# Editing a nanobody against a Mucilaginibacter ester cyclase

Target, the ester cyclase or possibly one domain of it: MNNTNKDFIIRWFTEVWNNSNPAVMDEMLHPDVKVHGVGETFTGSHLFKDFYDDFRKVYSNLKFDIEKMISEGDEIAALVNVFGIHTATGKEVHFSGVTIAKIEDGVLTSGWNYFDFLGLSKQVGNLEPEQLRK

Starting nanobody: QVQLQESGGGLVQAGGSLRLSCAASGSSRRFNRMGWYRQAPGKQRELVAHSTSDGSTDYADSVKGRFTISRDNAKNTVYLQMNSLKPEDTAVYYCNARRYYGNFGSFDYWGQGTQVTVSS

The two are predicted to dock like this:
Amino acid sequence: MNNTNKDFIIRWFTEVWNNSNPAVMDEMLHPDVKVHGVGETFTGSHLFKDFYDDFRKVYSNLKFDIEKMISEGDEIAALVNVFGIHTATGKEVHFSGVTIAKIEDGVLTSGWNYFDFLGLSKQVGNLEPEQLRK
Amino acid sequence: QVQLQESGGGLVQAGGSLRLSCAASGSSRRFNRMGWYRQAPGKQRELVAHSTSDGSTDYADSVKGRFTISRDNAKNTVYLQMNSLKPEDTAVYYCNARRYYGNFGSFDYWGQGTQVTVSS
Repeated sequence: MNNTNKDFIIRWFTEVWNNSNPAVMDEMLHPDVKVHGVGETFTGSHLFKDFYDDFRKVYSNLKFDIEKMISEGDEIAALVNVFGIHTATGKEVHFSGVTIAKIEDGVLTSGWNYFDFLGLSKQVGNLEPEQLRK
Repeated sequence: QVQLQESGGGLVQAGGSLRLSCAASGSSRRFNRMGWYRQAPGKQRELVAHSTSDGSTDYADSVKGRFTISRDNAKNTVYLQMNSLKPEDTAVYYCNARRYYGNFGSFDYWGQGTQVTVSS
């Protein structure tokens, strides 16, 4: 029942993030995927690819480790621990959060991403003023 | 991969004008802020002007009233109209584009720079 969703999300983190294989996104993301929790909500796989590129410029040696998965219907939630290196400073970073994915016809159509970004920012010493976040 | 391409630099006499352009490619996502910085020999890079996607602008005091920044969001392009140029405006002008992802912070891209030389 939900093993297909678990296999999907494992492949997502393994290939796209841990193996640095972004070409897999073309097969796993719906072109009109709706993405929440990465700044303002946006629609489009090409916009997620922009975020992926931006994030990997700043953080290297990323490892996404799935701690727990709960699947229901066409949705899966994954509790994830993320390890990496802040490229500019060489500092090791670790933060955690949840990804919820809606998977329809074998592709991701919506994603919700809620991670401890404040904790990440404190590790690298970078808290930006509100007006710079516009 | 995001790339920023500056154009419009050159040699101009004091009192003259130049218009700089910077086009961003390799990205479909808009930038929250685009702008111009400059660096003269032996000096630190300094802000000239920037414009946010909502139309807000900010200028260095030394260029207010002489320089005008504008954006074409559809083309991911920023412009700097430089009037009443002075020899002290001589510098390499760098395009900057910034994206923001909430608490993830900001991510900056820089162009290679374009030389502006103002002769007396």

The site combined helical target residues, both polar (Asp50, Asp54, Lys57) and hydrophobic (Leu47, Phe51, Phe55, Val58, Phe117), with loop residues such as Val38. The nanobody met it through CDR1 and CDR3. Numbering is sequential along each chain and follows no antibody scheme.

All structures and binding outcomes were computed, and none was measured. Each design was compared with its parent, the best design up to that point. Edited residues always belong to the nanobody.

## 1. Tyr100→Trp

Tyr100, in CDR3, only grazed target Lys134. The edit was predicted to be helpful and was kept. Trp100 had no stable contact, so the gain had no clear local explanation. Elsewhere, binder Arg29 gained a hydrogen bond to the target's Leu47 backbone.

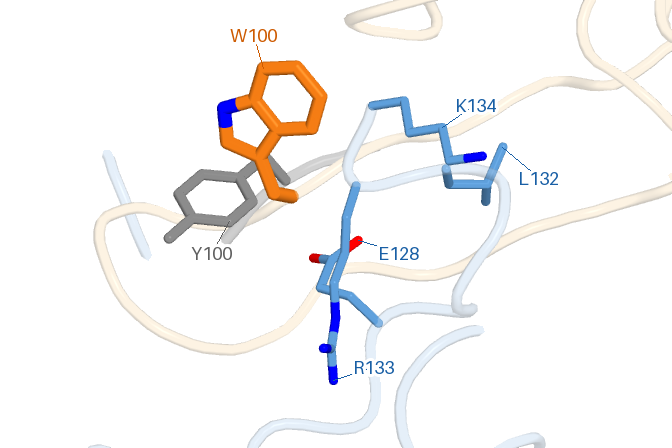
Tyr100→Trp near Leu132, Arg133 and Lys134, with the old side chain gray, the new one orange and target residues blue. Dashes in these pictures mark polar contacts in a single prediction; the text follows the consensus of the predictions, so the two can differ.

## 2. Arg33→Trp/Tyr109→Lys

Arg33 (CDR1) made no lasting contact, while Tyr109 (CDR3) hydrogen-bonded to target Asp54 and lay against Lys57. The pair was predicted to be very harmful and was dropped. No reliable binding mode emerged. A lysine might be repelled by Lys57, but either edit could have been responsible.

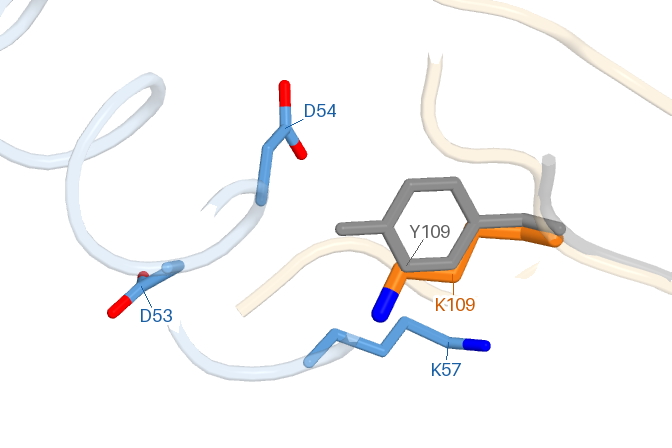
Tyr109→Lys, overlaid on the parent's pose, beside target Asp54 and Lys57.

## 3. Arg98→Ala/Tyr101→Phe

In CDR3, Arg98 brushed target Leu132, and Tyr101 packed against Val38, Phe51 and Asp54, also hydrogen-bonding to Asp54. These edits were predicted to destabilize the complex greatly and were discarded. The nanobody could not be placed with confidence. Phenylalanine lacks the hydroxyl for that bond, a plausible cause, though the loss of Arg98 may also have mattered.

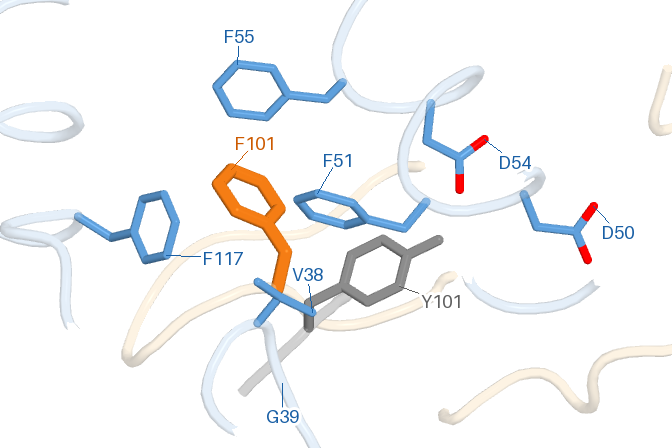
Tyr101→Phe among target Val38, Phe51 and Asp54.

## 4. Tyr101→Asn/Tyr109→Lys

Both tyrosines hydrogen-bonded to target Asp54, and their rings provided packing. Replacing them together was predicted to be severely harmful, and the parent stood. The pose was again uncertain. Both replacements can donate hydrogen bonds, but neither offers a ring, and their effects could not be separated.

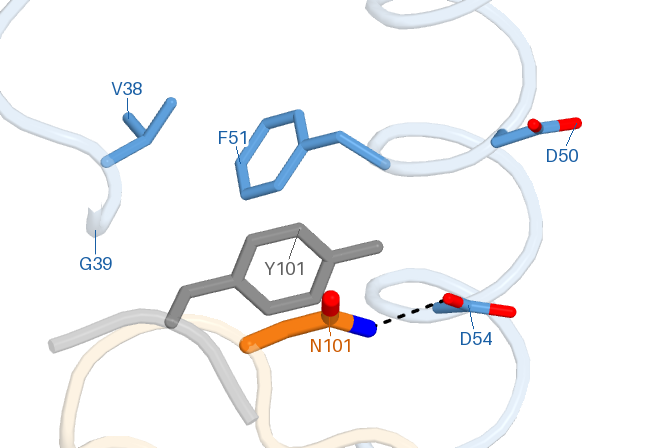
Tyr101→Asn with target Val38, Phe51 and Asp54.

## 5. Phe104→Leu

Phe104, in CDR3, rested on target Phe51 and Phe117. Leucine was predicted to stabilize the complex and was carried forward. It retained these contacts and reached Phe55, while binder Asn103 gained a backbone hydrogen bond to target Ser121. The smaller, branched side chain may have fitted this aromatic patch more snugly.

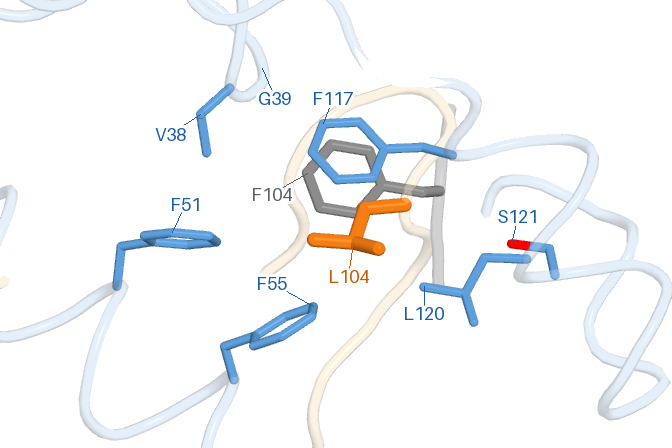
Phe104→Leu among target Phe51, Phe55 and Phe117.

## 6. Ser27→Lys/Arg98→Tyr

Ser27 (CDR1) hydrogen-bonded to target Asp50, and in this parent Arg98 formed a salt bridge with Glu130. The combination, predicted to be very harmful, was rejected. Lys27 merely skimmed His46, Tyr98 leaned on Arg133, and binder Arg33 came close to that like-charged arginine. CDR1 also lost hydrogen bonds to Asp50 and Leu47, so either loop could have accounted for the decline.

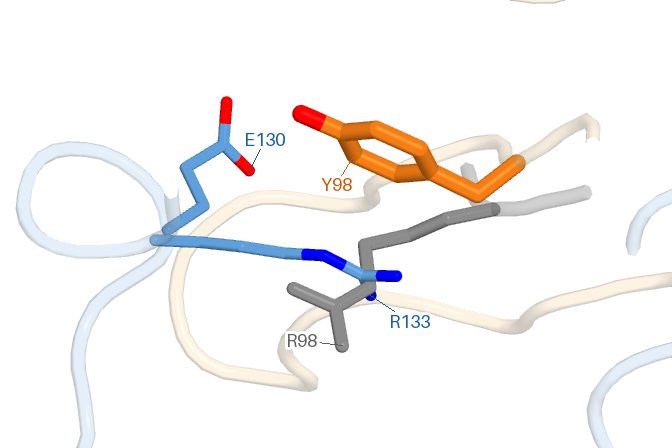
Arg98→Tyr near target Glu130 and Arg133.

## 7. Arg98→Asp/Phe107→Thr

Arg98 paired with target Glu130, and Phe107 (CDR3) covered Asp54, Phe55 and Val58. The edits were predicted to destabilize the complex and were not kept. The pose shifted, Asp98 found no steady partner, and Thr107 touched only Asp54. Charge reversal and reduced hydrophobic contact may both have contributed.

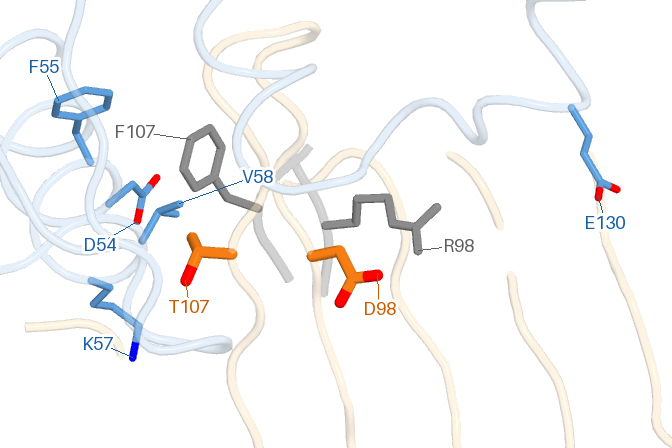
Arg98→Asp/Phe107→Thr with target Asp54, Phe55, Val58 and Glu130.

## 8. Ser28→Ala/Arg29→Met

Both CDR1 residues made backbone hydrogen bonds to target Asp50. Arg29 also packed on Phe42, Leu47 and Asp50 and bonded to the Leu47 backbone. Predicted to be helpful, this design became the parent. Only the bond to Leu47 was lost. Uncharged methionine may suit the greasy Phe42 and Leu47 surface better, although alanine, which also tolerates burial well, could share the credit.

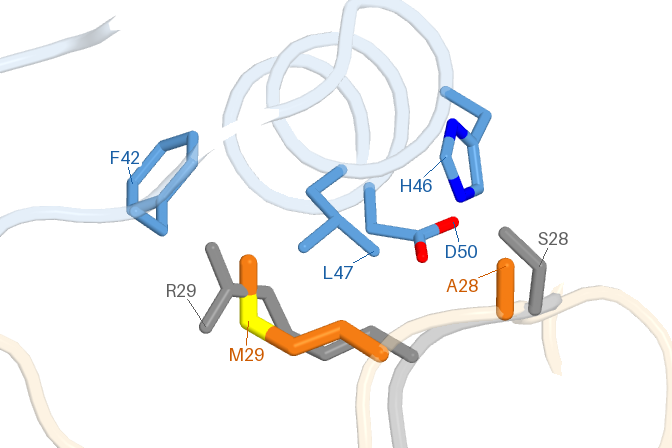
Ser28→Ala/Arg29→Met beside target Phe42, Leu47 and Asp50.

## 9. Tyr109→Asp

Tyr109 hydrogen-bonded to target Asp54 and packed against it and Lys57. Aspartate was predicted to destabilize the complex sharply and was discarded. It placed a negative charge near Asp54, and CDR1 lost contacts with Phe42, Leu47 and Asp50. Repulsion probably compounded the loss of the ring and hydroxyl.

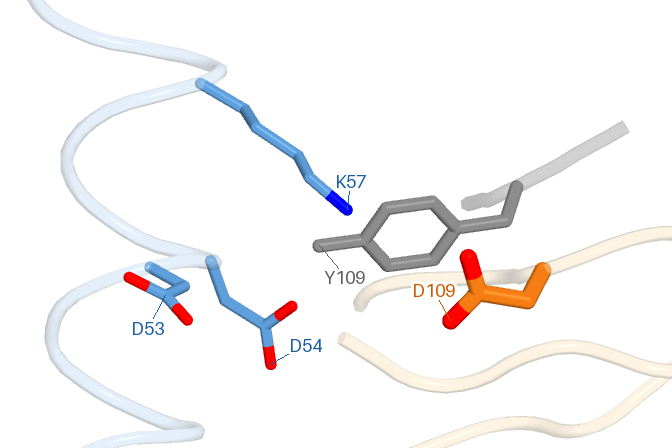
Tyr109→Asp near target Asp53, Asp54 and Lys57.

## 10. Ser27→Gly/Ser106→Pro

Ser27 hydrogen-bonded to target Asp50, while Ser106 (CDR3) lightly touched Leu132 and Arg133. The pair was predicted to stabilize the complex and was adopted. Gly27 gave up the hydrogen bond, but Pro106 packed on Leu132. Binder Trp100 traded Lys134 for Leu132, and Arg33 bonded to the Lys134 backbone. Proline may have stiffened CDR3 against the target's C-terminal end, though this design did not isolate it.

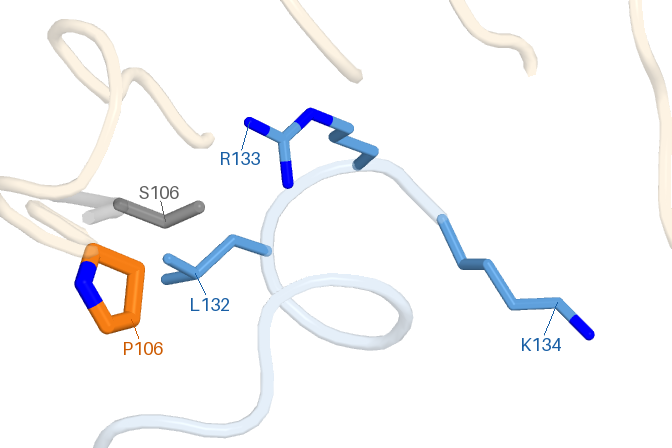
Ser106→Pro beside target Leu132, Arg133 and Lys134.

## 11. Arg30→Lys

Arg30, in CDR1, had no persistent target contact. The edit was predicted to be harmless but brought no gain, so the parent was retained. Lysine preserved the charge and likewise found no partner.

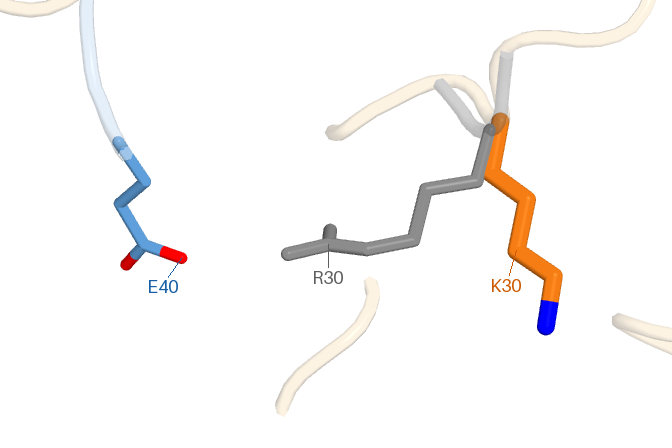
Arg30→Lys with target Glu40.

## 12. Arg99→Pro

Arg99, in CDR3, formed a salt bridge with target Asp54. Proline was predicted to be highly harmful and was rejected. No dependable pose was obtained. The edit removed the charge pairing and may also have distorted the loop backbone.

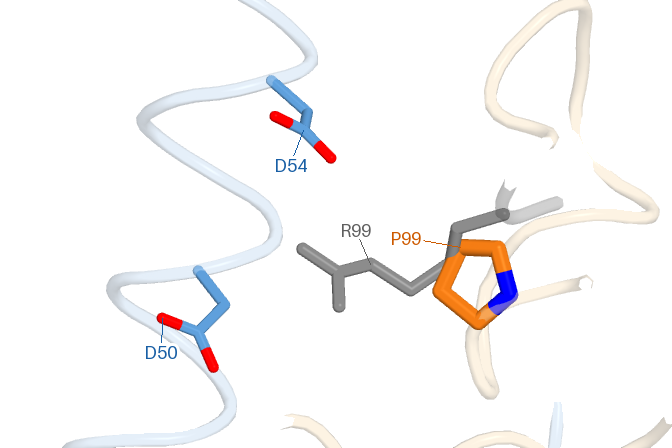
Arg99→Pro near target Asp50 and Asp54.

## 13. Phe107→Val

Phe107 lay across target Asp54, Phe55 and Val58. This edit was predicted to be harmful and was dropped. Valine touched Asp54, Lys57 and Val58 but missed Phe55, and binder Asp108 lost its backbone hydrogen bond to Lys57. Like threonine, it was probably too short to replace the ring.

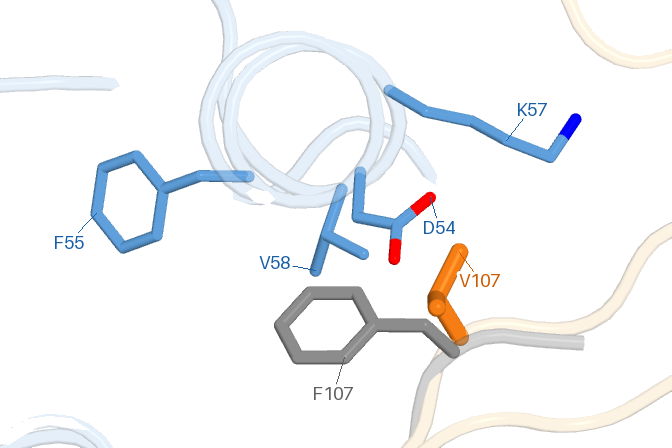
Phe107→Val against target Asp54, Phe55, Lys57 and Val58.

## 14. Tyr109→Gly

Tyr109 still engaged target Asp54 and Lys57. Glycine was predicted to destabilize the complex markedly and was not kept. It made no steady contact, and the binder's hold on target Leu132 and Lys134 also lapsed. Since glycine adds no charge, the tyrosine itself appeared important, perhaps for seating CDR3.

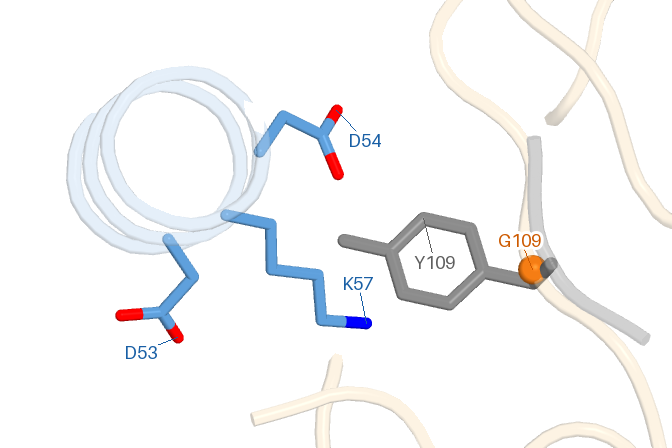
Tyr109→Gly near target Asp54 and Lys57.

## 15. Pro106→Glu

Pro106 packed on target Leu132. The substitution was predicted to be harmful, and proline stayed. Glu106 formed a salt bridge with Arg133 but sat near the like-charged Glu128. Binder Trp100 left Leu132, and Arg33 lost its bond to Lys134. The new ion pair apparently could not offset these costs.

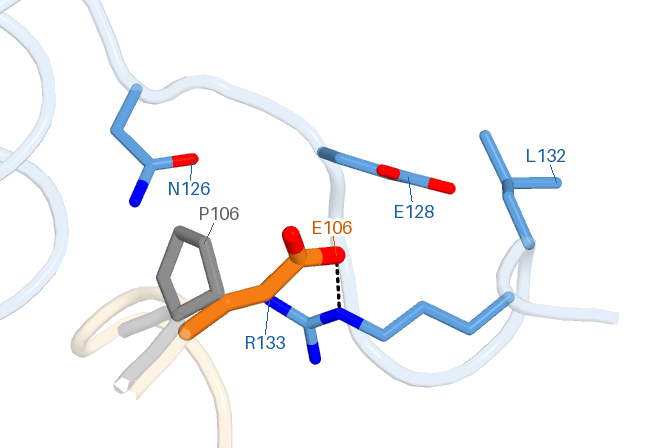
Pro106→Glu among target Glu128, Leu132 and Arg133.

## 16. Trp100→Asn/Tyr109→Gln

Trp100 rested on target Leu132 and Arg133, and Tyr109 engaged Asp54 and Lys57. The pair was predicted to destabilize the complex severely and was discarded. Asn100 had no stable contact, Gln109 only brushed the tyrosine's partners, and the pose shifted, with binder Met29 losing its contacts. Smaller polar side chains evidently did not replace the rings, though each edit's share was unresolved.

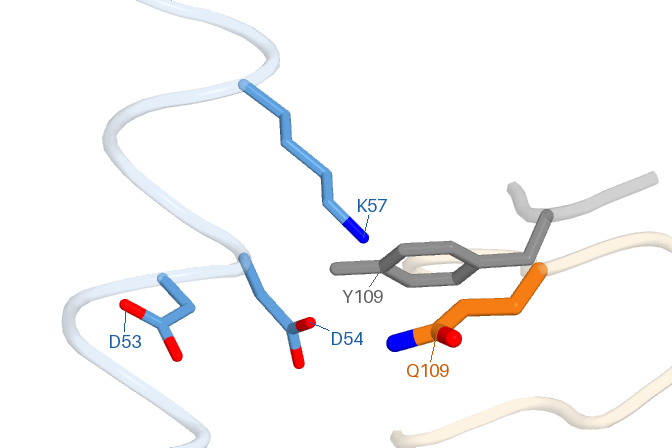
Tyr109→Gln beside target Asp54 and Lys57.

## 17. Trp100→Gly

The parent's Trp100 packed on target Leu132 and Arg133. Its removal was predicted to be harmful and was rejected. Glycine made no lasting contact, and binder Arg33 lost its bond to Lys134. The broad indole ring probably helped secure the target's C-terminal end.

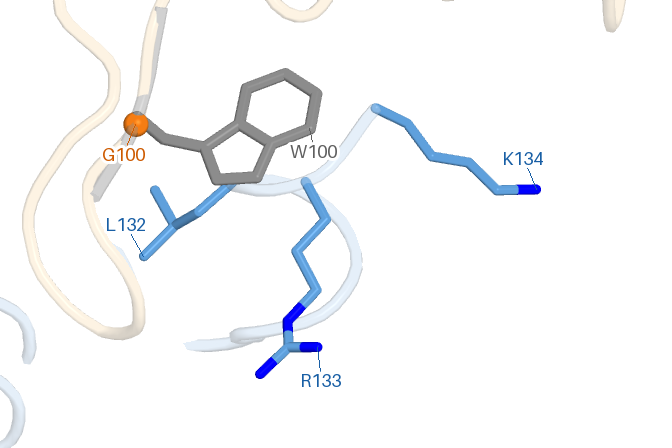
Trp100→Gly near target Leu132, Arg133 and Lys134.

## What the predictions favor

Design 10 was the best overall, with a confidently modelled interface and much better predicted binding than the start. It carried Ser27→Gly/Ser28→Ala/Arg29→Met/Tyr100→Trp/Phe104→Leu/Ser106→Pro.

Final nanobody: QVQLQESGGGLVQAGGSLRLSCAASGGAMRFNRMGWYRQAPGKQRELVAHSTSDGSTDYADSVKGRFTISRDNAKNTVYLQMNSLKPEDTAVYYCNARRWYGNLGPFDYWGQGTQVTVSS

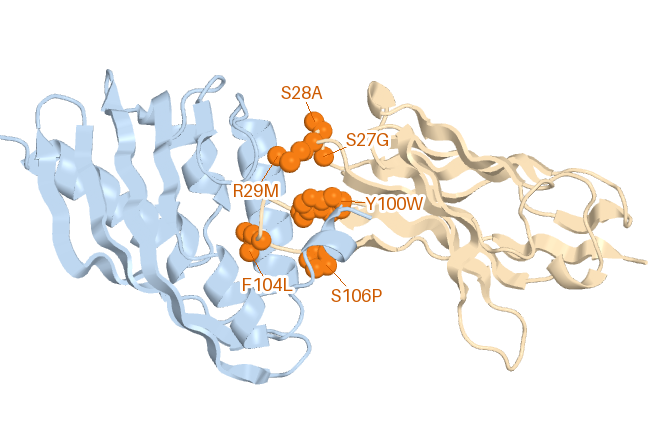
The final complex, with the target pale blue, the nanobody pale orange and side chains that differ from the start as orange spheres.

The predictions favored surrounding target Asp54 with a positive charge at binder position 99 and tyrosines at 101 and 109, each combining packing with a hydrogen bond. Arg99 and Tyr109 were tested singly, whereas Tyr101 was changed only in pairs.

Hydrophobic side chains suited the neighboring surfaces: leucine at 104 for target Phe51, Phe55 and Phe117, and a full aromatic ring at 107 for Phe55 and Val58. Tryptophan at 100 and proline at 106 covered target Leu132. In CDR1, the favored design set Met29 against target Phe42 and Leu47 and kept backbone hydrogen bonds to Asp50, while position 30 tolerated lysine.

The predictions argued against an acidic residue at 106 or 109, proline at 99, and small side chains at 100, 107 or 109. Every design that replaced Arg98 also fared worse, though always alongside another edit.